# A helical minibinder against a Methanofollis PAS domain-containing protein

The target is a PAS domain-containing protein from Methanofollis.

Target sequence: MAQVYPEYIGIGLSPFYDLFDELGEGICIHDGEGAILWSNRRLEDLAGCPAGSLAGLDAALFISSHFLPERQKQEIFEGLLRTAFLNGLQIRGLRCSLEGARGCQIEYSSHVMGRGPFAGLRLDRFREV

Starting binder: DLEEENKKKSKEFVEKVKNGDESADPDEFVDSLEFDEEKEKAQRMAYSIMAYLAVELMKLINQ

Folding the sequences together gives this model.
């Protein structure tokens, strides 16, 4: 799967990067069984991670390490995410706290993509509320 | 040049998607692009990825 660079490399793609920056949400794509394939800069910023560092990470572990629903333990949430991902389940607007950022609330959503080269992969959105 | 023309087409496609124009078809957009033969497969895949992502994201956000 081609890596989409955080910094603009090809001029023809810049309108898409501009769009994604305007939206203000953290975004990543992953295959549900393991690896994050691509993420935008906003998600890296939310998680406090260096540019380009999310690709290759285990998605359920990454998400549960940085975003946690109230009264959930990380290990339990990680397992719930893995189960949802493996079973193709949609997650719609789950409220999470951002690790280490008191008072910062994130609305987490995860959808299976139905069309295009990413059909069957998951699109995750992280919106600060 | 090819990159600049592709940028124009990307900009037009992105504007359609932002405006909710249901005629914005990722496959037609990608088919309209021209690339050097050496880069075609990889570049066409990259543009297809970004086009489908733009459409899916705008659908979800506008819900």
């Amino acid at each position: 799967m081609a890596q989409v660079y955080p910094e603009y490399i090809g001029i023809g793609l810049s309108p898409f990067y501009d769009l994604f920056d305007e939206l203000g949400e953290g975004i990543c794509i992953h295959d549900g069984e393991g690896a994050i394939l691509w993420s935008n800069r906003r998600l890296e910023d939310l998680a406090g991670c260096p540019a380009g560092s999310l690709a290759g990470l285990d998605a359920a572990l990454f998400i549960s390490s940085h975003f946690l629903p109230e009264r959930q333990k990380q290990e339990i949430f990680e397992g719930l995410l893995r189960t949802a991902f493996l079973n193709g389940l949609q997650i719609r607007g789950l409220r999470c706290s951002l690790e280490g950022a008191r008072g910062c609330q994130i609305e987490y959503s995860s959808h299976v993509m139905g069309r295009g080269p990413f059909a069957g992969l998951r699109l995750d959105r992280f919106r600060e509320v | 040049d090819l990159e600049e023309e592709n940028k124009k087409k990307s900009k037009e496609f992105v504007e359609k998607v932002k405006n909710g124009d249901e005629s914005a078809d990722p496959d037609e957009f990608v088919d309209s692009l021209e690339f050097d033969e050496e880069k075609e497969k990889a570049q066409r895949m990259a543009y297809s990825i970004m086009a489908y992502l733009a459409v899916e994201l705008m659908k979800l956000i506008n819900q």

None of these binders has been made or assayed, so every structure and binding effect described here is a prediction.

## The rim of the interface

The first candidate carries K39E, a charge reversal in binder helix 3, where the lysine has no lasting contact with the target. The prediction is essentially unchanged. The glutamate finds no partner either, which suggests that charge matters little here. The starting binder remains the template, the design on which each candidate is built and against which it is judged.

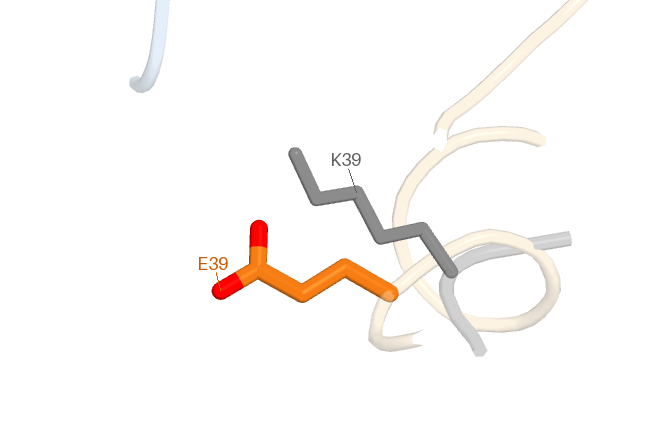
K39E, with the old side chain in gray and the new in orange; target residues, blue in the close-ups, are too distant to appear here. The close-ups each come from a single predicted structure, whose polar contacts are dashed; the text counts only contacts that most of the models share.

E3K/Y52L alters binder E3, which touches target I11 from helix 1, and binder Y52, which lies along the target's R115–P117 loop from helix 3. The pair comes out behind in the prediction. K3 still reaches I11, but L52 leaves those loop residues for target F118. A leucine may cover the loop less well than a flat ring, although the charge reversal could also contribute.

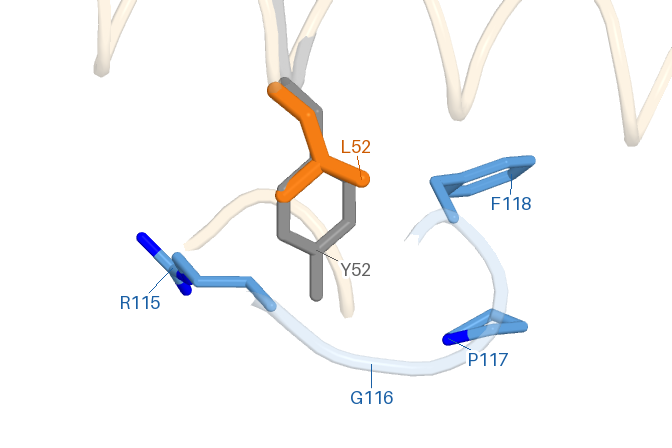
Y52L beside target R115, G116, P117 and F118.

## Helix 3 and the target's aromatic face

M50F replaces a binder methionine that sits among target L13, F16, Y17 and F20. The result is a large predicted gain, and this candidate becomes the template. The phenylalanine keeps those neighbors and adds target Y8 and W38, while binder A46 now meets target E7 and Y8. A broad, rigid ring probably fills this aromatic pocket more completely than a slender, flexible chain.

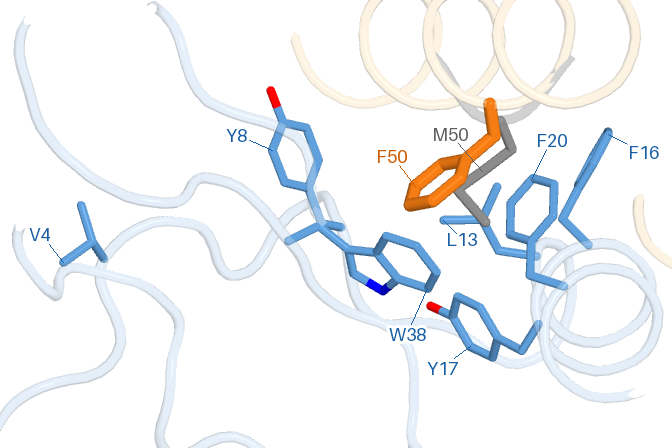
M50F among target Y8, L13, F16, Y17, F20 and W38.

Q43L changes a helix 3 glutamine that has no regular target partner. It is expected to reduce affinity. The leucine only grazes target I9, and binder F50 loses target Y8, as binder A46 does target E7. The added hydrophobic surface seems to buy too little to offset the disturbance nearby.

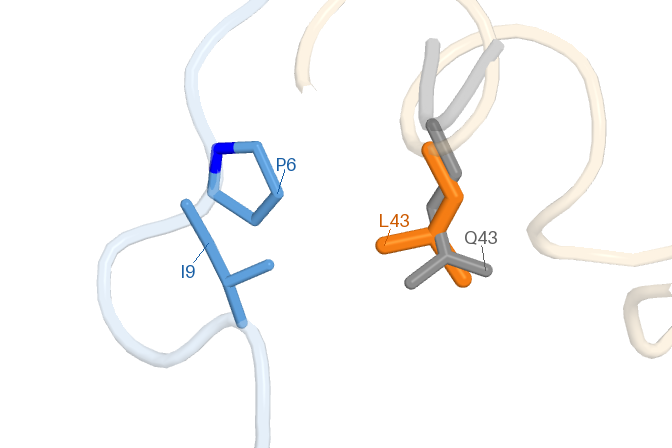
Q43L near target P6 and I9.

Binder S48 rests against target P117. With S48M, the candidate falls far behind in the prediction. The methionine touches target F118 instead, and binder M45 also loses P117, while the F50 contact with target Y8 disappears. A larger side chain may shift how helix 3 sits against the loop.

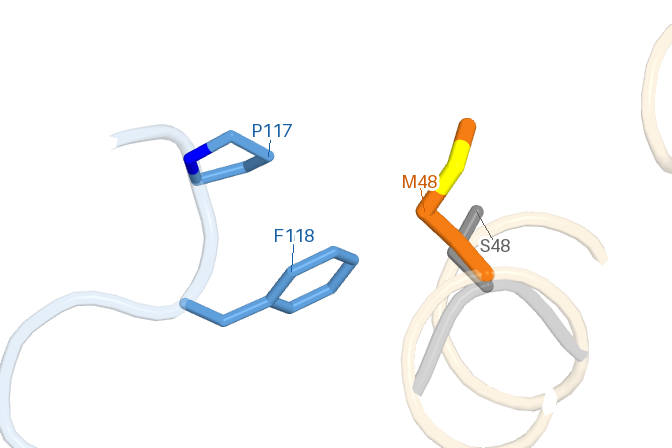
S48M beside target P117 and F118.

S48T/L57Q combines a smaller change at that serine with replacement of binder L57, which nestles among target F20, L23, I27, L123 and R125. A large predicted loss follows. T48, like the methionine, trades P117 for F118. Q57 forms a hydrogen bond to target E25 but gives up I27, L123 and R125. A polar amide is probably a poor fit for this largely hydrophobic hollow, though either mutation could account for the loss.

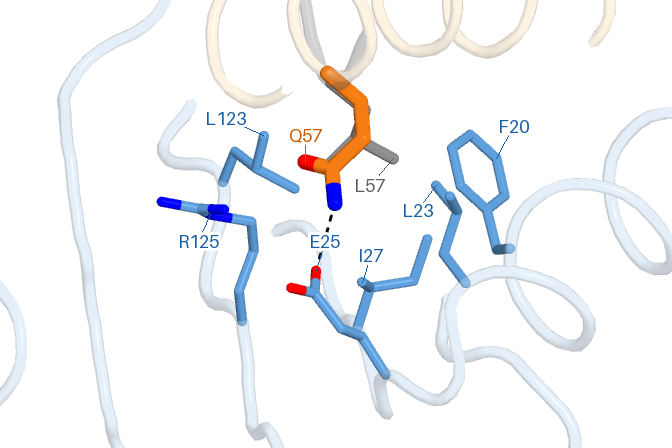
L57Q with target F20, L23, E25, I27, L123 and R125.

K7R/F50L changes binder K7, which touches target P15, and the phenylalanine in the aromatic pocket. This combination is expected to reduce affinity sharply. R7 adds target I11 and G12, but L50 reaches neither Y8 nor W38, retreating to the contacts that methionine made. The arginine's share is unknown, yet the pattern supports the idea that this pocket needs a ring's reach as well as hydrophobicity.

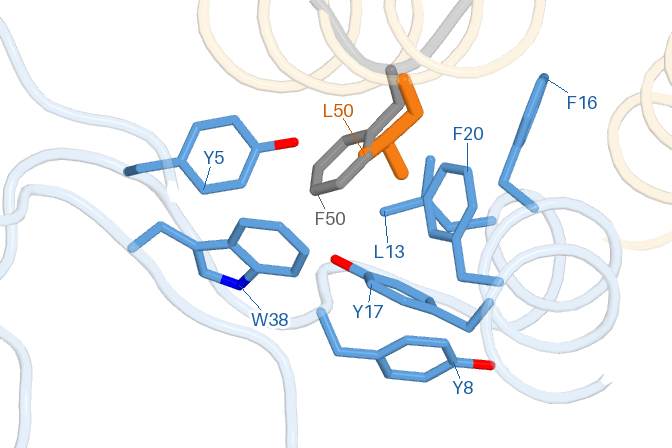
F50L among target Y8, L13, F16, Y17, F20 and W38.

## Helix 1 and the surrounding positions

In the template, binder K18 leans on target L19 and forms a salt bridge with target E22, while binder A51 lightly brushes target F16. K18R/A51L comes out well behind in the prediction. R18 keeps the salt bridge but loses L19. L51 presses on F16, while binder F29 loses that ring and binder S10 loses its hydrogen bond to the backbone of target G12. Crowding around F16 is a plausible cause, though the arginine's effect cannot be separated.

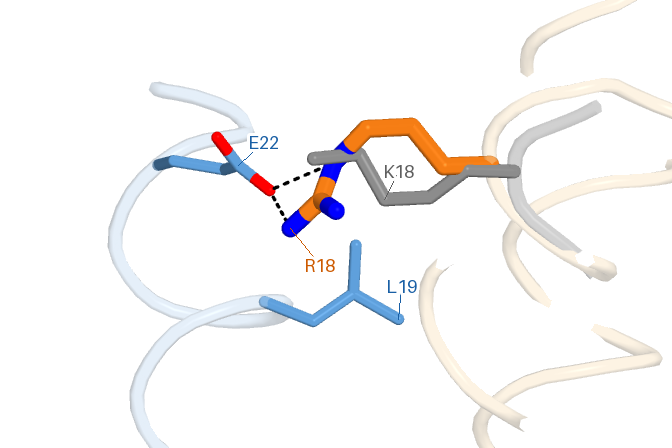
K18R beside target L19 and E22.

K11L/A42E alters binder K11, which lies against target P15, and binder A42, which touches target E7 from helix 3. The outcome is a predicted loss. L11 simply preserves the proline contact, whereas E42 has no stable partner and binder A46 loses E7 too. Repulsion between the new glutamate and the target's may contribute, as may the extra bulk.

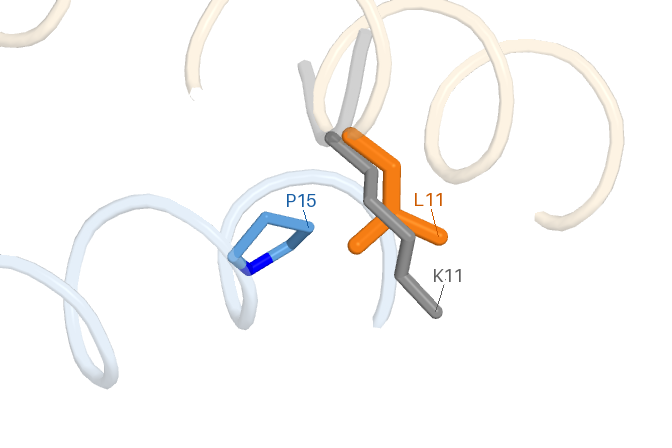
K11L against target P15.

Binder S10 makes a hydrogen bond to the backbone of target G12 and sits beside target P15 and F16. S10T comes out behind in the prediction. The threonine retains P15 and F16 but loses the hydrogen bond, despite having a hydroxyl of its own. In so close a space, the extra methyl group probably prevents the necessary geometry.

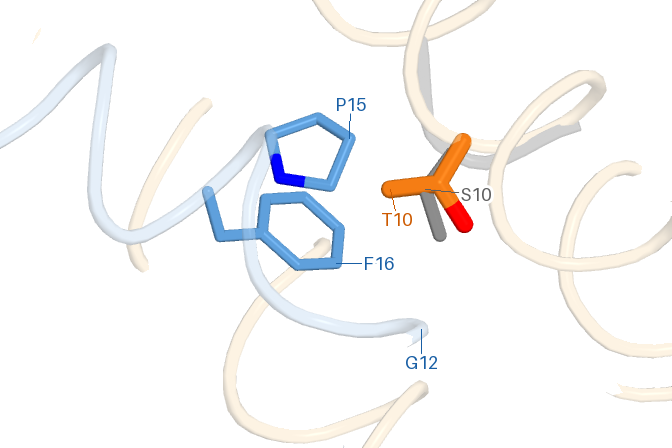
S10T with target G12, P15 and F16.

K59R exchanges one positive side chain for another late in binder helix 3, where the lysine does not consistently engage the target. Affinity is expected to drop. The arginine gains no steady partner, and binder A46 and F50 both lose target Y8 some distance away. The local contacts do not explain this result.

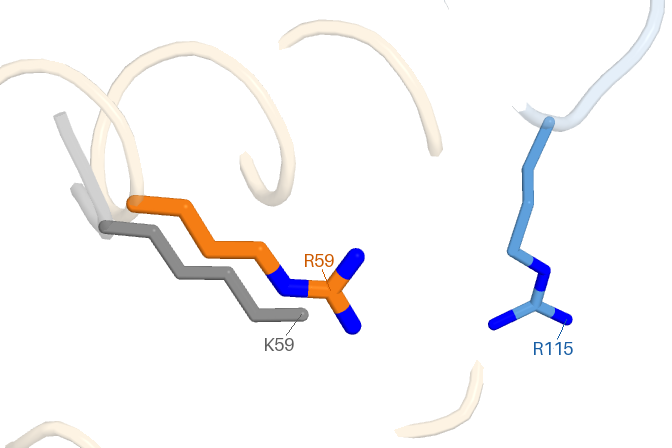
K59R near target R115.

N6S/V14W changes two helix 1 residues: N6, which skims target G12, and V14, which fits against target P15, F16 and L19. The predicted loss is large, and the binder shifts on the target. S6 has no regular contact, while W14 lies against target L19, F20 and L23 and forms a hydrogen bond to E22. Binder S10 loses its hydrogen bond, and binder E15 ends up near the like charge of target E22. The indole is probably too large for the valine's space, so its new contacts come at the expense of helix 1's original seating.

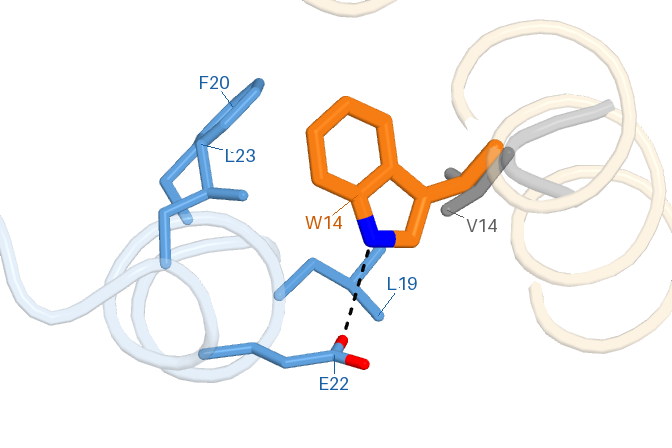
V14W with target L19, F20, E22 and L23, the old binder overlaid on the new pose.

S10M/A42N revisits the binder serine bonded to target G12 and the alanine beside target E7. It finishes far behind in the prediction. M10 adds target L13 but cannot make the serine's hydrogen bond, and N42 leaves E7 for a faint touch on target I9. Neither mutation is isolated, but together with the earlier candidates this suggests that both positions suit small residues.

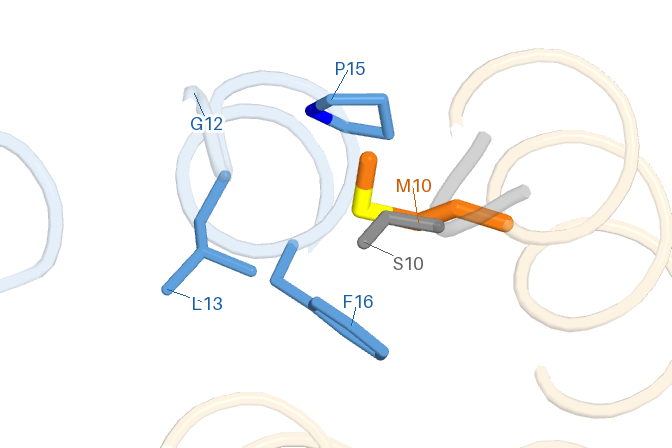
S10M with target G12, L13, P15 and F16.

## The target's strands and helical face

K7E/E56F reverses the charge of binder K7, beside target P15, and replaces binder E56, which forms a hydrogen bond to target H111. The pair is expected to enhance affinity and becomes the template, with F50 retained. Binder E7 touches target I11 as well as P15, and F56 spreads across target H111, M113 and L123. Covering this mostly nonpolar patch may be worth more than an exposed hydrogen bond, although the gain cannot be assigned to either mutation alone.

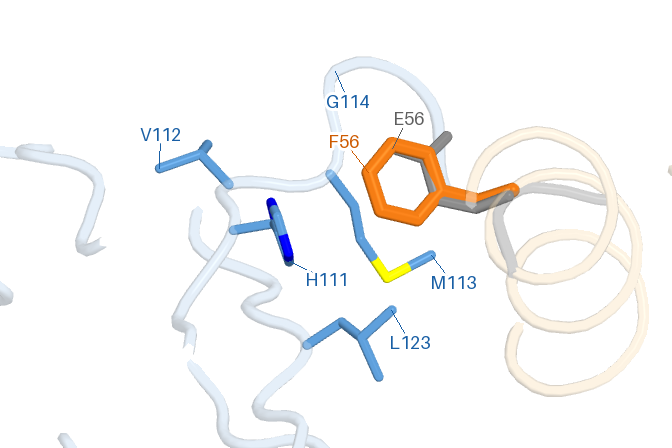
E56F beside target H111, V112, M113, G114 and L123.

E7M/L60K replaces that new binder glutamate, against target I11 and P15, and binder L60, which rests on target H111. This candidate comes out behind in the prediction. M7 keeps the same partners, but K60 lets go of the histidine, and binder S48 and I49 lose target P117. Removing nonpolar cover from H111 is a likely cost, though position 7 may share the responsibility.

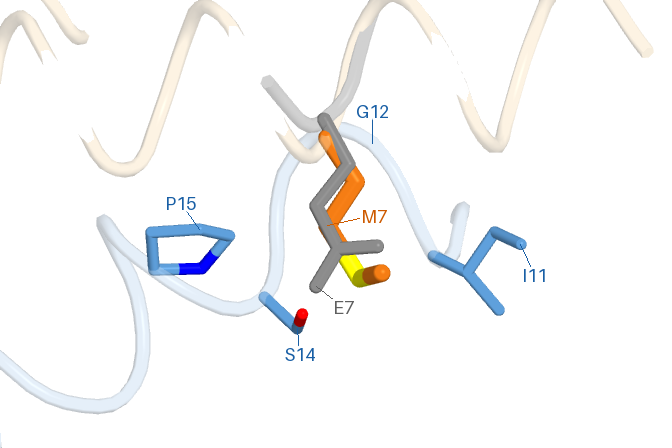
E7M with target I11, G12, S14 and P15.

K11R/F56N changes the binder lysine on target P15 and the ring covering target H111, M113 and L123. It produces a large predicted loss. R11 maintains the proline contact, whereas N56 loses H111 and only skims the other residues. With the caveat that the arginine also changed, this strengthens the inference that the patch favors a large hydrophobic side chain over a polar one.

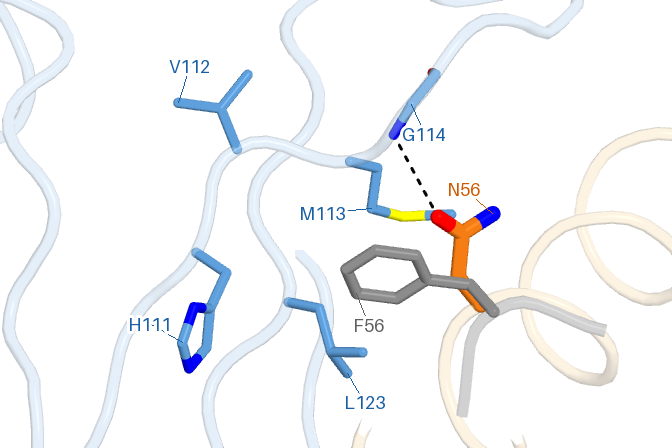
F56N beside target H111, V112, M113, G114 and L123.

A51H places an imidazole where the binder's alanine touches target F16. Affinity is expected to fall steeply. The histidine contacts F16, but binder F29 loses it, just as it did in the candidate containing A51L, and binder S48 loses target P117. A larger residue here probably disrupts the way the binder's helices gather around F16.

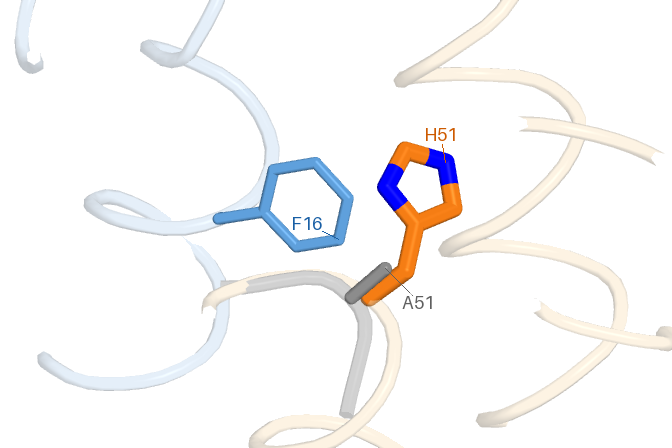
A51H against target F16.

## What the target wants from a binder

The best design carries K7E/M50F/E56F. It comes out far ahead of the starting binder in the prediction, and its interface is modelled with confidence.

Final binder: DLEEENEKKSKEFVEKVKNGDESADPDEFVDSLEFDEEKEKAQRMAYSIFAYLAVFLMKLINQ

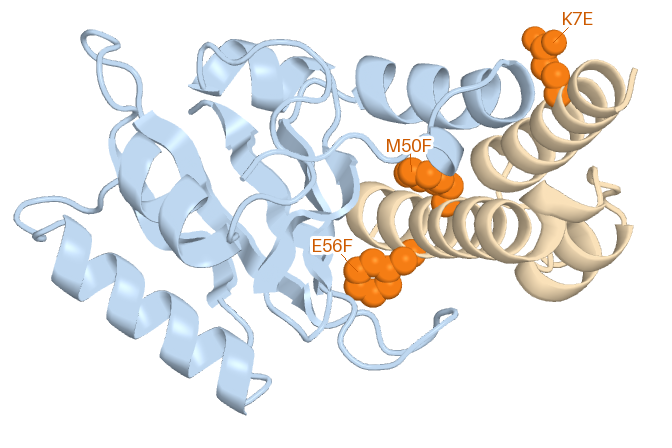
The final complex, with the target in pale blue, the binder in pale orange and the side chains that differ from the start as orange spheres.

The predictions favor a hydrophobic face on binder helix 3, anchored by an aromatic ring at position 50 that reaches target Y8 and W38 as well as the pocket around F16 and F20. This is the clearest lesson, because M50F was examined alone. Paired mutations also point toward a ring at binder position 56 over target H111, M113 and L123, leucines at 57 and 60, and tyrosine at 52 along the target's loop. Binder L53 lies against target F20, I29 and W38 but was never varied.

Around these anchors, the predictions favor small binder residues: serine at 10 for its hydrogen bond to the target's G12 backbone, serine at 48 beside P117, and alanine at 51 beside F16. With less certainty, they favor valine at 14 and alanine at 42. Binder K18 supplies a salt bridge to target E22, and the glutamate at binder position 7 is supported only in combination.

The changes to avoid are added bulk at these close-fitting positions and polar replacements in the hydrophobic face. A new contact or hydrogen bond is no assurance of a predicted gain when it displaces the contacts that already seat the helices.